# Fitting a minibinder to a Weissella sigma-70 region 4 protein

The surface covered by the binder centred on a target helix mixing exposed hydrophobic and polar side chains, with arginines near both ends and a leucine-bearing patch alongside. It belonged to an RNA polymerase sigma-70 region 4 domain-containing protein from Weissella.

Target sequence: MAISKIFYEYFSGRYSINLKLCDITLNRLNISDATASVYNELKELINRQSETIETTLKVFPKDNQDIITKSYGKDKLTADALAKMYNTTPNHINKVRQKFTQSYKKNGGDVTSHHDILAKLH

Starting 77-residue binder: MTKKKKIAVAYVKKVKKFLKFIKKNSDLDEKQIQALIETLEEVIETVEKGPDQGLKLTMFLVRQNAKDRKKEYKESQ

In silico complex, binder last:
């Protein structure tokens, strides 16, 4: 799974919505153990990815934290827009994004595909 | 209409259809039903803000919830 997709899911707030949808399924009275296991595995993956993102993010300089949050958040600011905001170049913004991606990997960031987990459903 | 806007319209239509089904066929005083309604409303807002990469997982989870609840309703008839 592309790491940038994980960042878009996390910083846009979609992981929060996805966890709620998982919980709604898990709270059904007639859910099978096999189905519950798949949804719990997905929740555990989402939570691991979220934890690694936050651990990785908080050691970045505060300006770079803002660059990352705005790059992948709901507004999805472009490198050009962020360069203007920070009086720098789009190349510098792209390097900050690249460093964040590499740091996520270095911290053991999970890249397991959500689809591969959900493919276990019948 | 752009490709992204067409996708957003289709997603919103599907979520609204499921929301209508839930409101018609469920006990609206149940906490779990209220949580589902609120979450589906959040999905609509997220899709309307901007369809982008990543909405596929959310829509898969919505479709699975819809499939499961329609099956339960059919079996309870």
């Amino acid at each position: 799974m592309a790491i940038s997709k994980i960042f878009y899911e996390y910083f846009s707030g979609r992981y929060s919505i996805n966890l709620k949808l998982c919980d709604i399924t898990l709270n059904r009275l007639n859910i099978s153990d096999a189905t519950a296991s798949v949804y719990n595995e997905l929740k555990e993956l989402i939570n691991r990815q979220s934890e690694t993102i936050e651990t990785t993010l908080k050691v970045f300089p505060k300006d770079n934290q803002d660059i990352i949050t705005k790059s992948y958040g709901k507004d999805k600011l472009t490198a050009d827009a962020l360069a203007k905001m920070y009086n720098t170049t789009p190349n510098h913004i792209n390097k900050v994004r690249q460093k964040f991606t590499q740091s996520y990997k270095k911290n053991g960031g999970d890249v397991t595909s959500h689809h591969d987990i959900l493919a276990k459903l019948h | 209409m752009t490709k992204k806007k067409k996708i957003a319209v289709a997603y919103v239509k599907k979520v609204k259809k499921f929301l209508k089904f839930i409101k018609k066929n469920s006990d609206l005083d149940e906490k779990q039903i209220q949580a589902l309604i609120e979450t589906l409303e959040e999905v609509i807002e997220t899709v309307e803000k901007g369809p982008d990469q990543g909405l596929k997982l959310t829509m898969f989870l919505v479709r699975q919830n819809a499939k499961d609840r329609k099956k339960e309703y059919k079996e309870s008839q």

All structures and outcomes here were computed from a model, so they are plausible predictions that no measurement has checked. Each step changed the incumbent, the best design so far. Residues are the binder's unless labelled as the target's.

## The central helix and its flanks

Step 1, p.Leu61Asp + p.Asn65Tyr, altered binder helix 3. Leu61 had nestled among target Asn18, Leu21, Cys22 and Tyr39, while Asn65 hydrogen-bonded to target Thr25. Predicted affinity fell sharply, and no reliable binding pose emerged. Burying a carboxylate in a largely hydrophobic pocket was probably costly, although the tyrosine may have contributed.

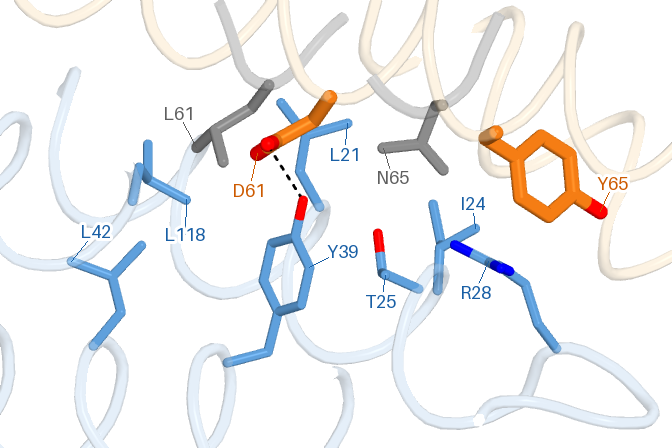
The changes p.Leu61Asp + p.Asn65Tyr, with old side chains gray, new ones orange, and target residues, including Leu21, Thr25 and Tyr39, blue. The close-ups each come from a single predicted structure, whose polar contacts are dashed; the text goes by what most predictions agree on, which may be fewer bonds.

In step 2, p.Ala35Phe + p.Glu72Lys replaced a helix 2 alanine grazing target Ile24 and a helix 3 glutamate salt-bridged to target Arg28. The pair was predicted to be harmful. Phe35 rested against target Lys20 and Ile24, but the bridge disappeared, and that loss may have outweighed the added packing.

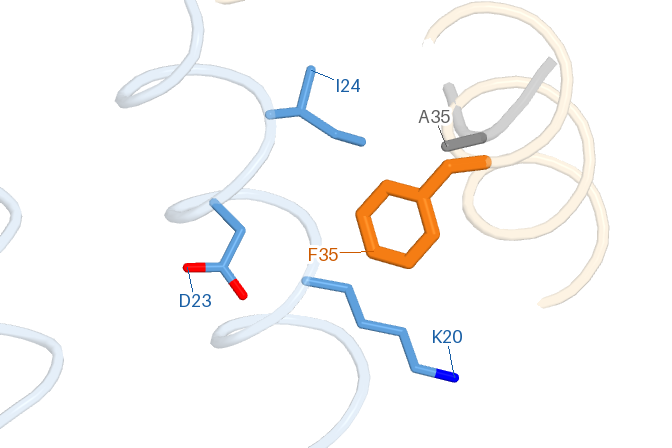
The change p.Ala35Phe beside target Lys20, Asp23 and Ile24.

Step 3, p.Asp52Tyr + p.Leu61Lys, changed the pocket leucine and a loop aspartate that formed salt bridges with target Arg14 and Lys76. A large fall in predicted affinity followed. The model could not place the binder with confidence, plausibly because charge pairs were removed just as a charge entered the pocket.

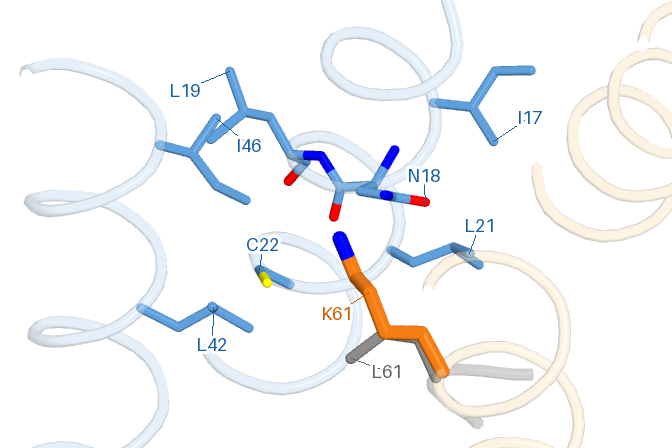
The change p.Leu61Lys, overlaid on the incumbent's pose, near target Asn18, Leu21 and Cys22.

## Helix 2 and the neighbouring pocket

Step 4 introduced p.Thr39Trp + p.Lys49Glu in helix 2. Thr39 had touched target Leu21, while Lys49 lay against target Lys74 and paired with target Asp75. Predicted affinity dropped steeply. The binder shifted, with Trp39 meeting target Arg14 and Ile17 and Glu49 finding no lasting partner. Either the added bulk or the reversed charge could have displaced it.

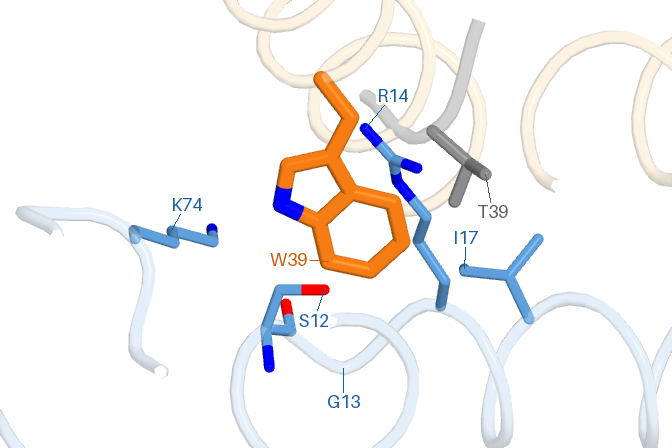
The change p.Thr39Trp near target Arg14 and Ile17, with the old binder overlaid on the new pose.

Step 5, p.Glu42Ile + p.Leu61Val, shortened the pocket leucine and replaced a helix 2 glutamate that touched target Ile17 and salt-bridged to target Lys20. This was predicted to be very harmful. In a shifted pose, Ile42 met target Lys20, Leu21 and Ile24, while Val61 retained only target Leu21 and Tyr39, suggesting an underfilled pocket on top of the lost bridge.

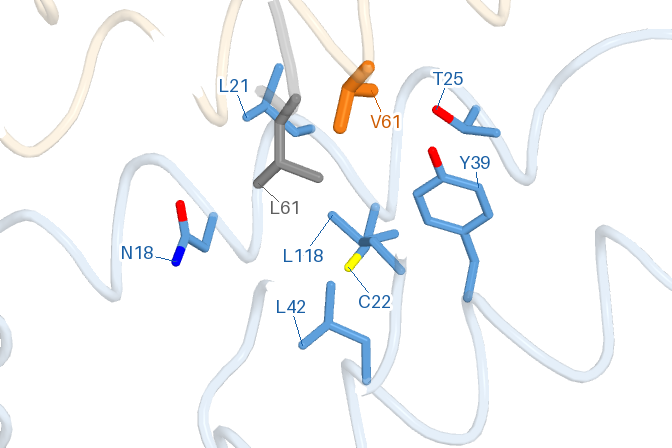
The change p.Leu61Val among target Asn18, Leu21, Cys22 and Tyr39.

For step 6, p.Leu57Asn + p.Leu61Ser changed both the pocket leucine and its helix 3 neighbour, which leaned on target Asn18 and His114. Predicted affinity fell a long way, and the pose became uncertain. Polar side chains probably could not replace the leucines' hydrophobic burial.

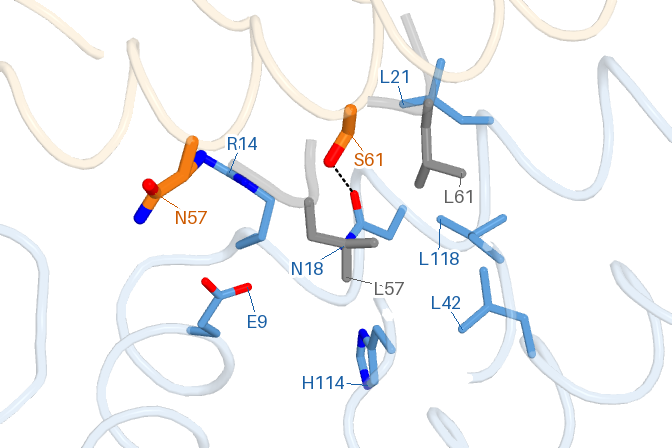
The changes p.Leu57Asn + p.Leu61Ser near target Asn18, Leu21 and His114.

Step 7, p.Glu42Leu + p.Lys49Arg, revisited the salt-bridge partners of target Lys20 and Asp75. It was predicted to be strongly harmful, yielding no dependable complex. Since arginine preserved the positive charge, losing Glu42 seemed the likelier cause, though neither change was tested alone.

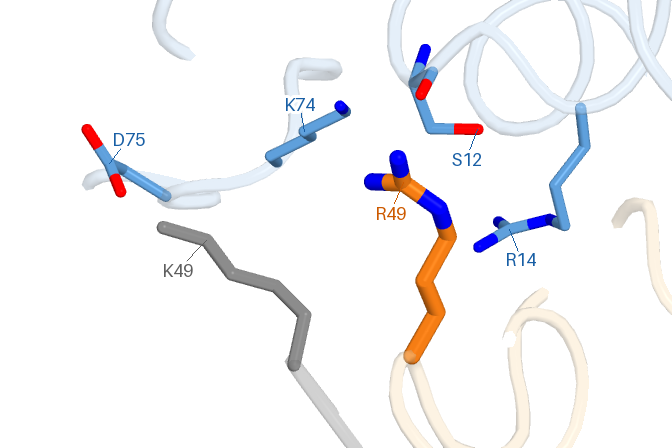
The change p.Lys49Arg, overlaid on the incumbent's pose, near target Lys74 and Asp75.

## Along binder helix 3

Step 8, p.Gly54Arg + p.Leu61Lys, involved the pocket leucine and a loop glycine that skimmed target Lys5, Glu9 and Arg14. Predicted affinity plunged, with no convincing pose. Lysine presumably suited the pocket poorly, and arginine may have crowded the loop.

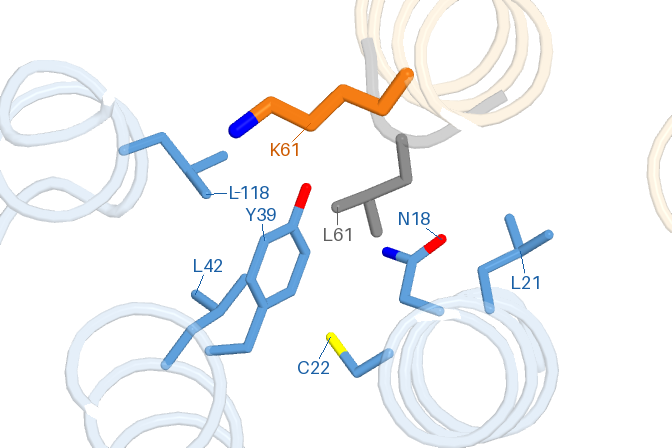
The change p.Leu61Lys, overlaid on the incumbent's pose, among target Leu21, Tyr39 and Leu42.

In step 9 came p.Leu57Phe + p.Phe60Ile. Leu57 had contacted target Asn18 and His114, and Phe60 had covered target Leu118 and Leu121. The pair was predicted to be harmless but no improvement, so the incumbent stayed. Phe57 reached target Leu42, His114, His115 and Leu118, whereas Ile60 only brushed the surface. Packing gained at one position perhaps offset packing lost at the other.

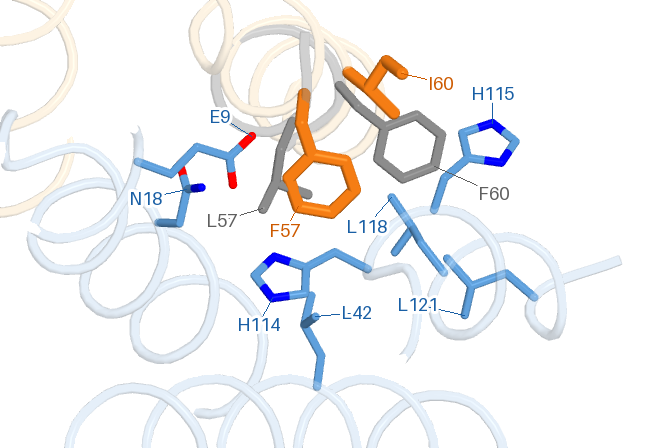
The changes p.Leu57Phe + p.Phe60Ile beside target His114, His115, Leu118 and Leu121.

Step 10, p.Phe60Trp + p.Glu72Val, enlarged the ring over target Leu118 and Leu121 and replaced an acidic partner of target Arg28. Predicted affinity fell heavily. Trp60 kept the same neighbours, while Val72 made no consistent contact. The lost salt bridge may have mattered, but the contacts did not explain so large a fall.

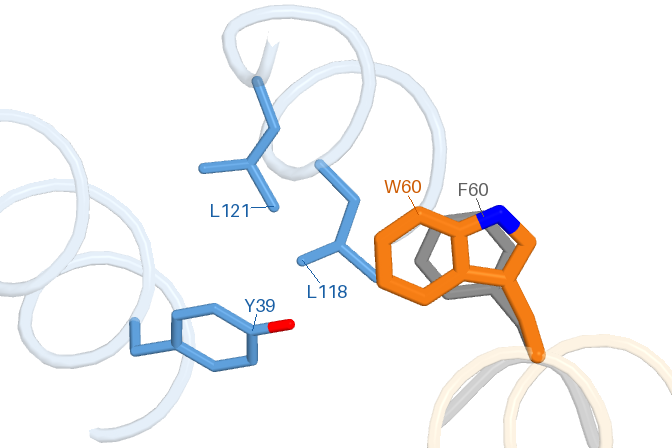
The change p.Phe60Trp near target Tyr39, Leu118 and Leu121.

Step 11, p.Leu61Val + p.Asp68Arg, altered the pocket leucine and an aspartate salt-bridged to target Arg28. The combination was predicted to be severely harmful, and the binder's placement was unresolved. Repulsion between arginines may have compounded a loosely filled pocket.

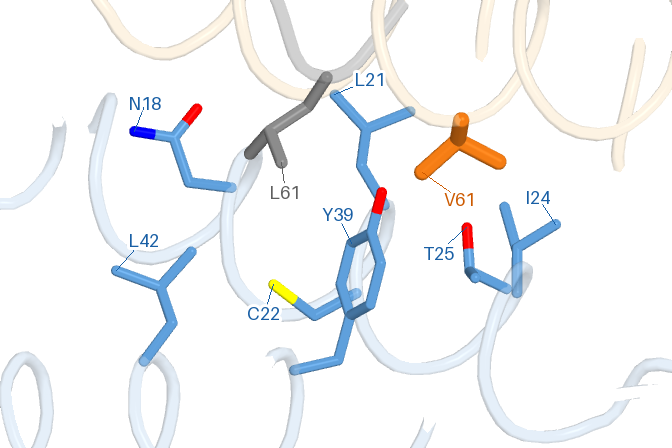
The change p.Leu61Val, overlaid on the incumbent's pose, near target Leu21, Cys22 and Tyr39.

## Around the hydrophobic centre

Step 12 made p.Thr46Asn + p.Asn65His. Thr46, in helix 2, had rested on target Arg14, and Asn65 had hydrogen-bonded to target Thr25. Predicted affinity rose, and both changes entered the incumbent. Asn46 hydrogen-bonded to target Arg14 and the backbone of target Ser12. His65 kept the bond to target Thr25, added one to the backbone of target Leu21, and pressed against target Leu21, Ile24 and Thr25. Longer polar side chains apparently reached new partners, though neither could be credited alone.

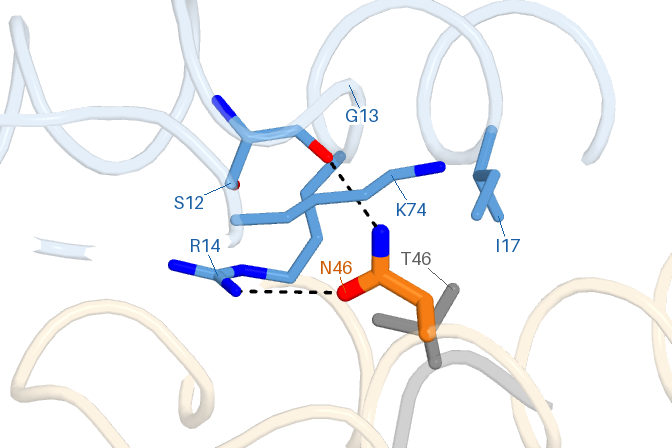
The change p.Thr46Asn beside target Ser12, Arg14 and Ile17.

Step 13 applied p.Ala35Glu + p.Leu61Tyr to that design, in which Ala35 sat against target Ile24 and Leu61 still occupied the pocket. Predicted affinity fell drastically, leaving no trustworthy pose. Tyrosine may have been too large and polar for the pocket, and glutamate a poor neighbour for isoleucine.

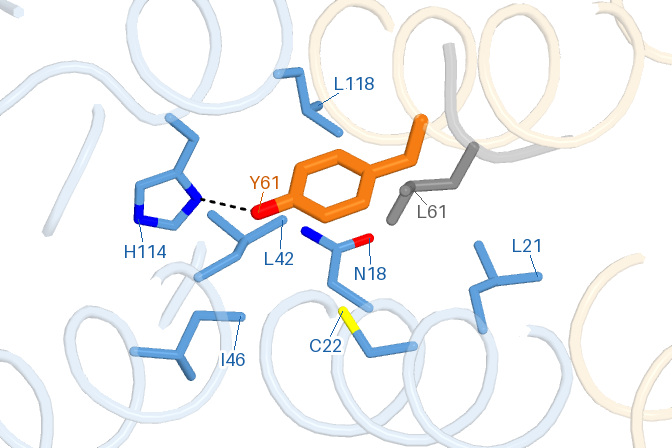
The change p.Leu61Tyr among target Asn18, Leu21, Cys22 and Leu42.

Step 14, p.Val43Asn + p.Gln64Asn, changed residues in helices 2 and 3 that lightly touched target Ile17 and Tyr39, respectively. It was predicted to be highly harmful, and no clear pose was found. Such faint contacts did not explain this; asparagine, a poor helix former, may have disturbed the binder's own fold.

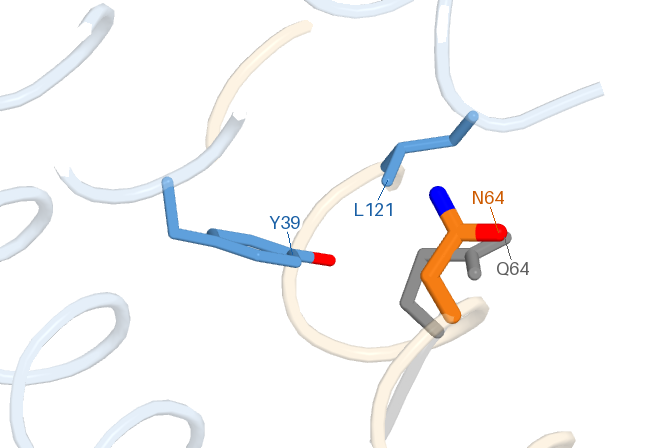
The change p.Gln64Asn near target Tyr39 and Leu121.

## The loops and adjoining helix faces

Step 15 was p.Gln53Asp + p.Arg69Asp. In the incumbent, loop residue Gln53 hydrogen-bonded to target Ser4 and touched target Tyr8, while Arg69 in helix 3 had no regular target partner. The pair was predicted to be helpful and was carried forward. Asp53 formed a salt bridge with target Lys76, as did Asp69 with target Arg28. The unchanged Asp27 also engaged target Arg28 and the backbone of target Leu29. Better charge matching at either or both ends of the site was the likely reason.

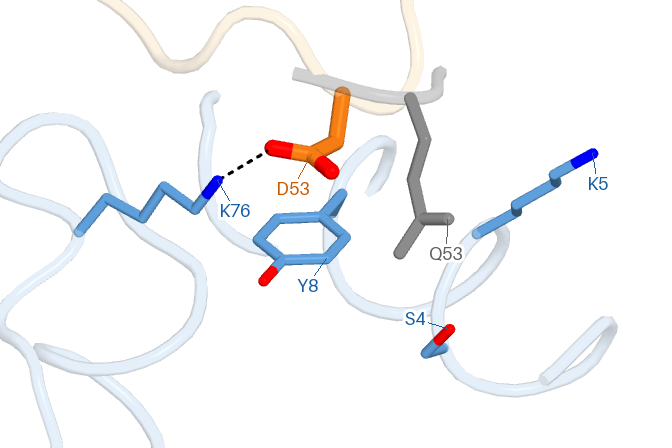
The change p.Gln53Asp beside target Ser4, Tyr8 and Lys76.

In step 16, p.Leu57Met + p.Val62Ser replaced a leucine now contacting target Asn18, Leu42 and His114, and a helix 3 valine grazing target Leu21. Predicted affinity fell. Met57 additionally reached target Tyr15 and Ile46, and Ser62 stayed marginal, but Asp27 lost hold of target Arg28 and Leu29. Methionine's flexibility or a helix weakened by serine may have outweighed the extra packing.

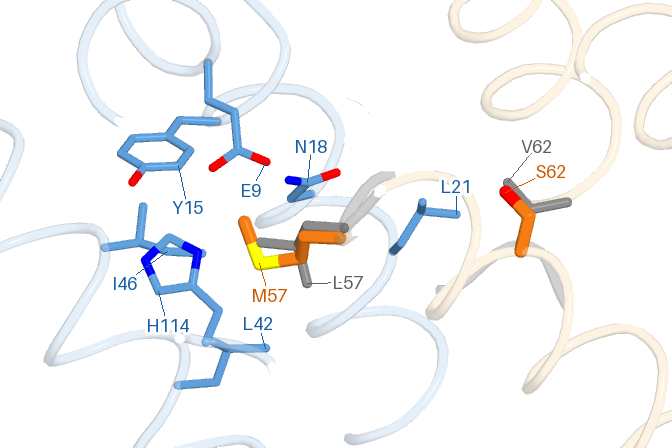
The changes p.Leu57Met + p.Val62Ser near target Tyr15, Leu21, Leu42 and His114.

Step 17, p.Leu36Asn + p.Leu55Glu, exchanged leucines in helices 2 and 3 that lay against target Ile24 and Arg14, respectively. The changes were predicted to be harmful. Asn36 still met target Ile24, Glu55 merely skimmed target Glu9 and Arg14, and Asp27 disengaged. Leucine probably suited both the isoleucine and the arginine's aliphatic stem better.

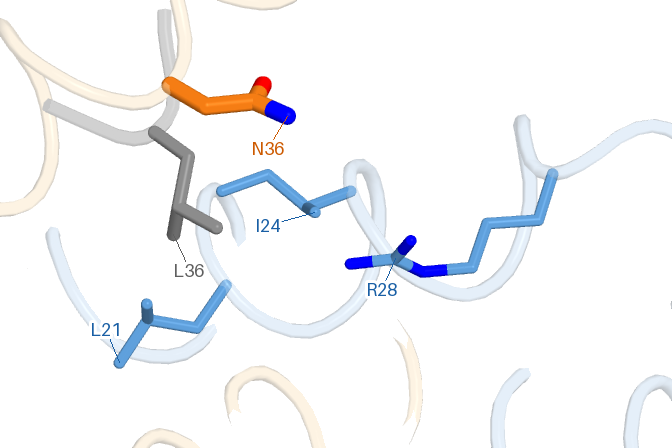
The change p.Leu36Asn near target Leu21, Ile24 and Arg28.

## The whole interface

The best design came from step 15 and carried p.Thr46Asn + p.Gln53Asp + p.Asn65His + p.Arg69Asp. Its predicted affinity was far above the starting design's, and its interface was modelled with confidence.

Final sequence: MTKKKKIAVAYVKKVKKFLKFIKKNSDLDEKQIQALIETLEEVIENVEKGPDDGLKLTMFLVRQHAKDDKKEYKESQ

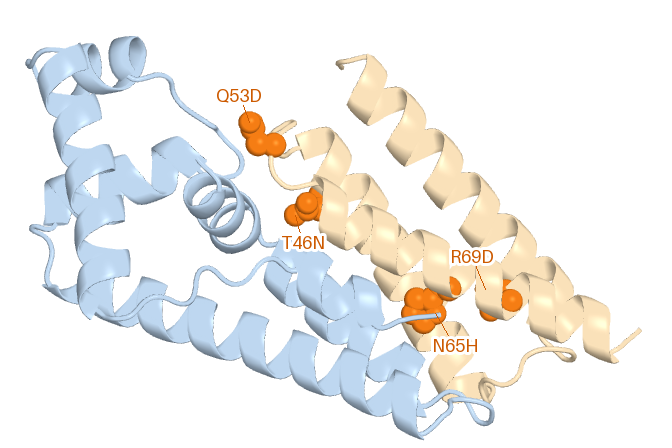
The final complex, with the target pale blue, the binder pale orange, and side chains differing from the start as orange spheres.

The predictions favored a hydrophobic centre built around Leu61, facing target Leu21, Cys22 and Tyr39. Every charged, smaller or aromatic replacement tried there fared much worse, although each came with a second change. Around it they favored leucines at 36 and 55 and hydrophobic side chains at 57 and 60, where moving the aromatic ring was tolerated.

Farther out, they favored Asn46 with His65, both able to hydrogen-bond to the target backbone, and acids facing the target's basic residues: Glu42 for target Lys20, Asp53 for target Lys76, and Asp27, Asp68, Asp69 and Glu72 around target Arg28. On the evidence of paired changes, they argued against charging the pocket, removing acids from the rim, putting tryptophan at 39, or treating Val43 and Val62 as expendable because they made little contact with the target.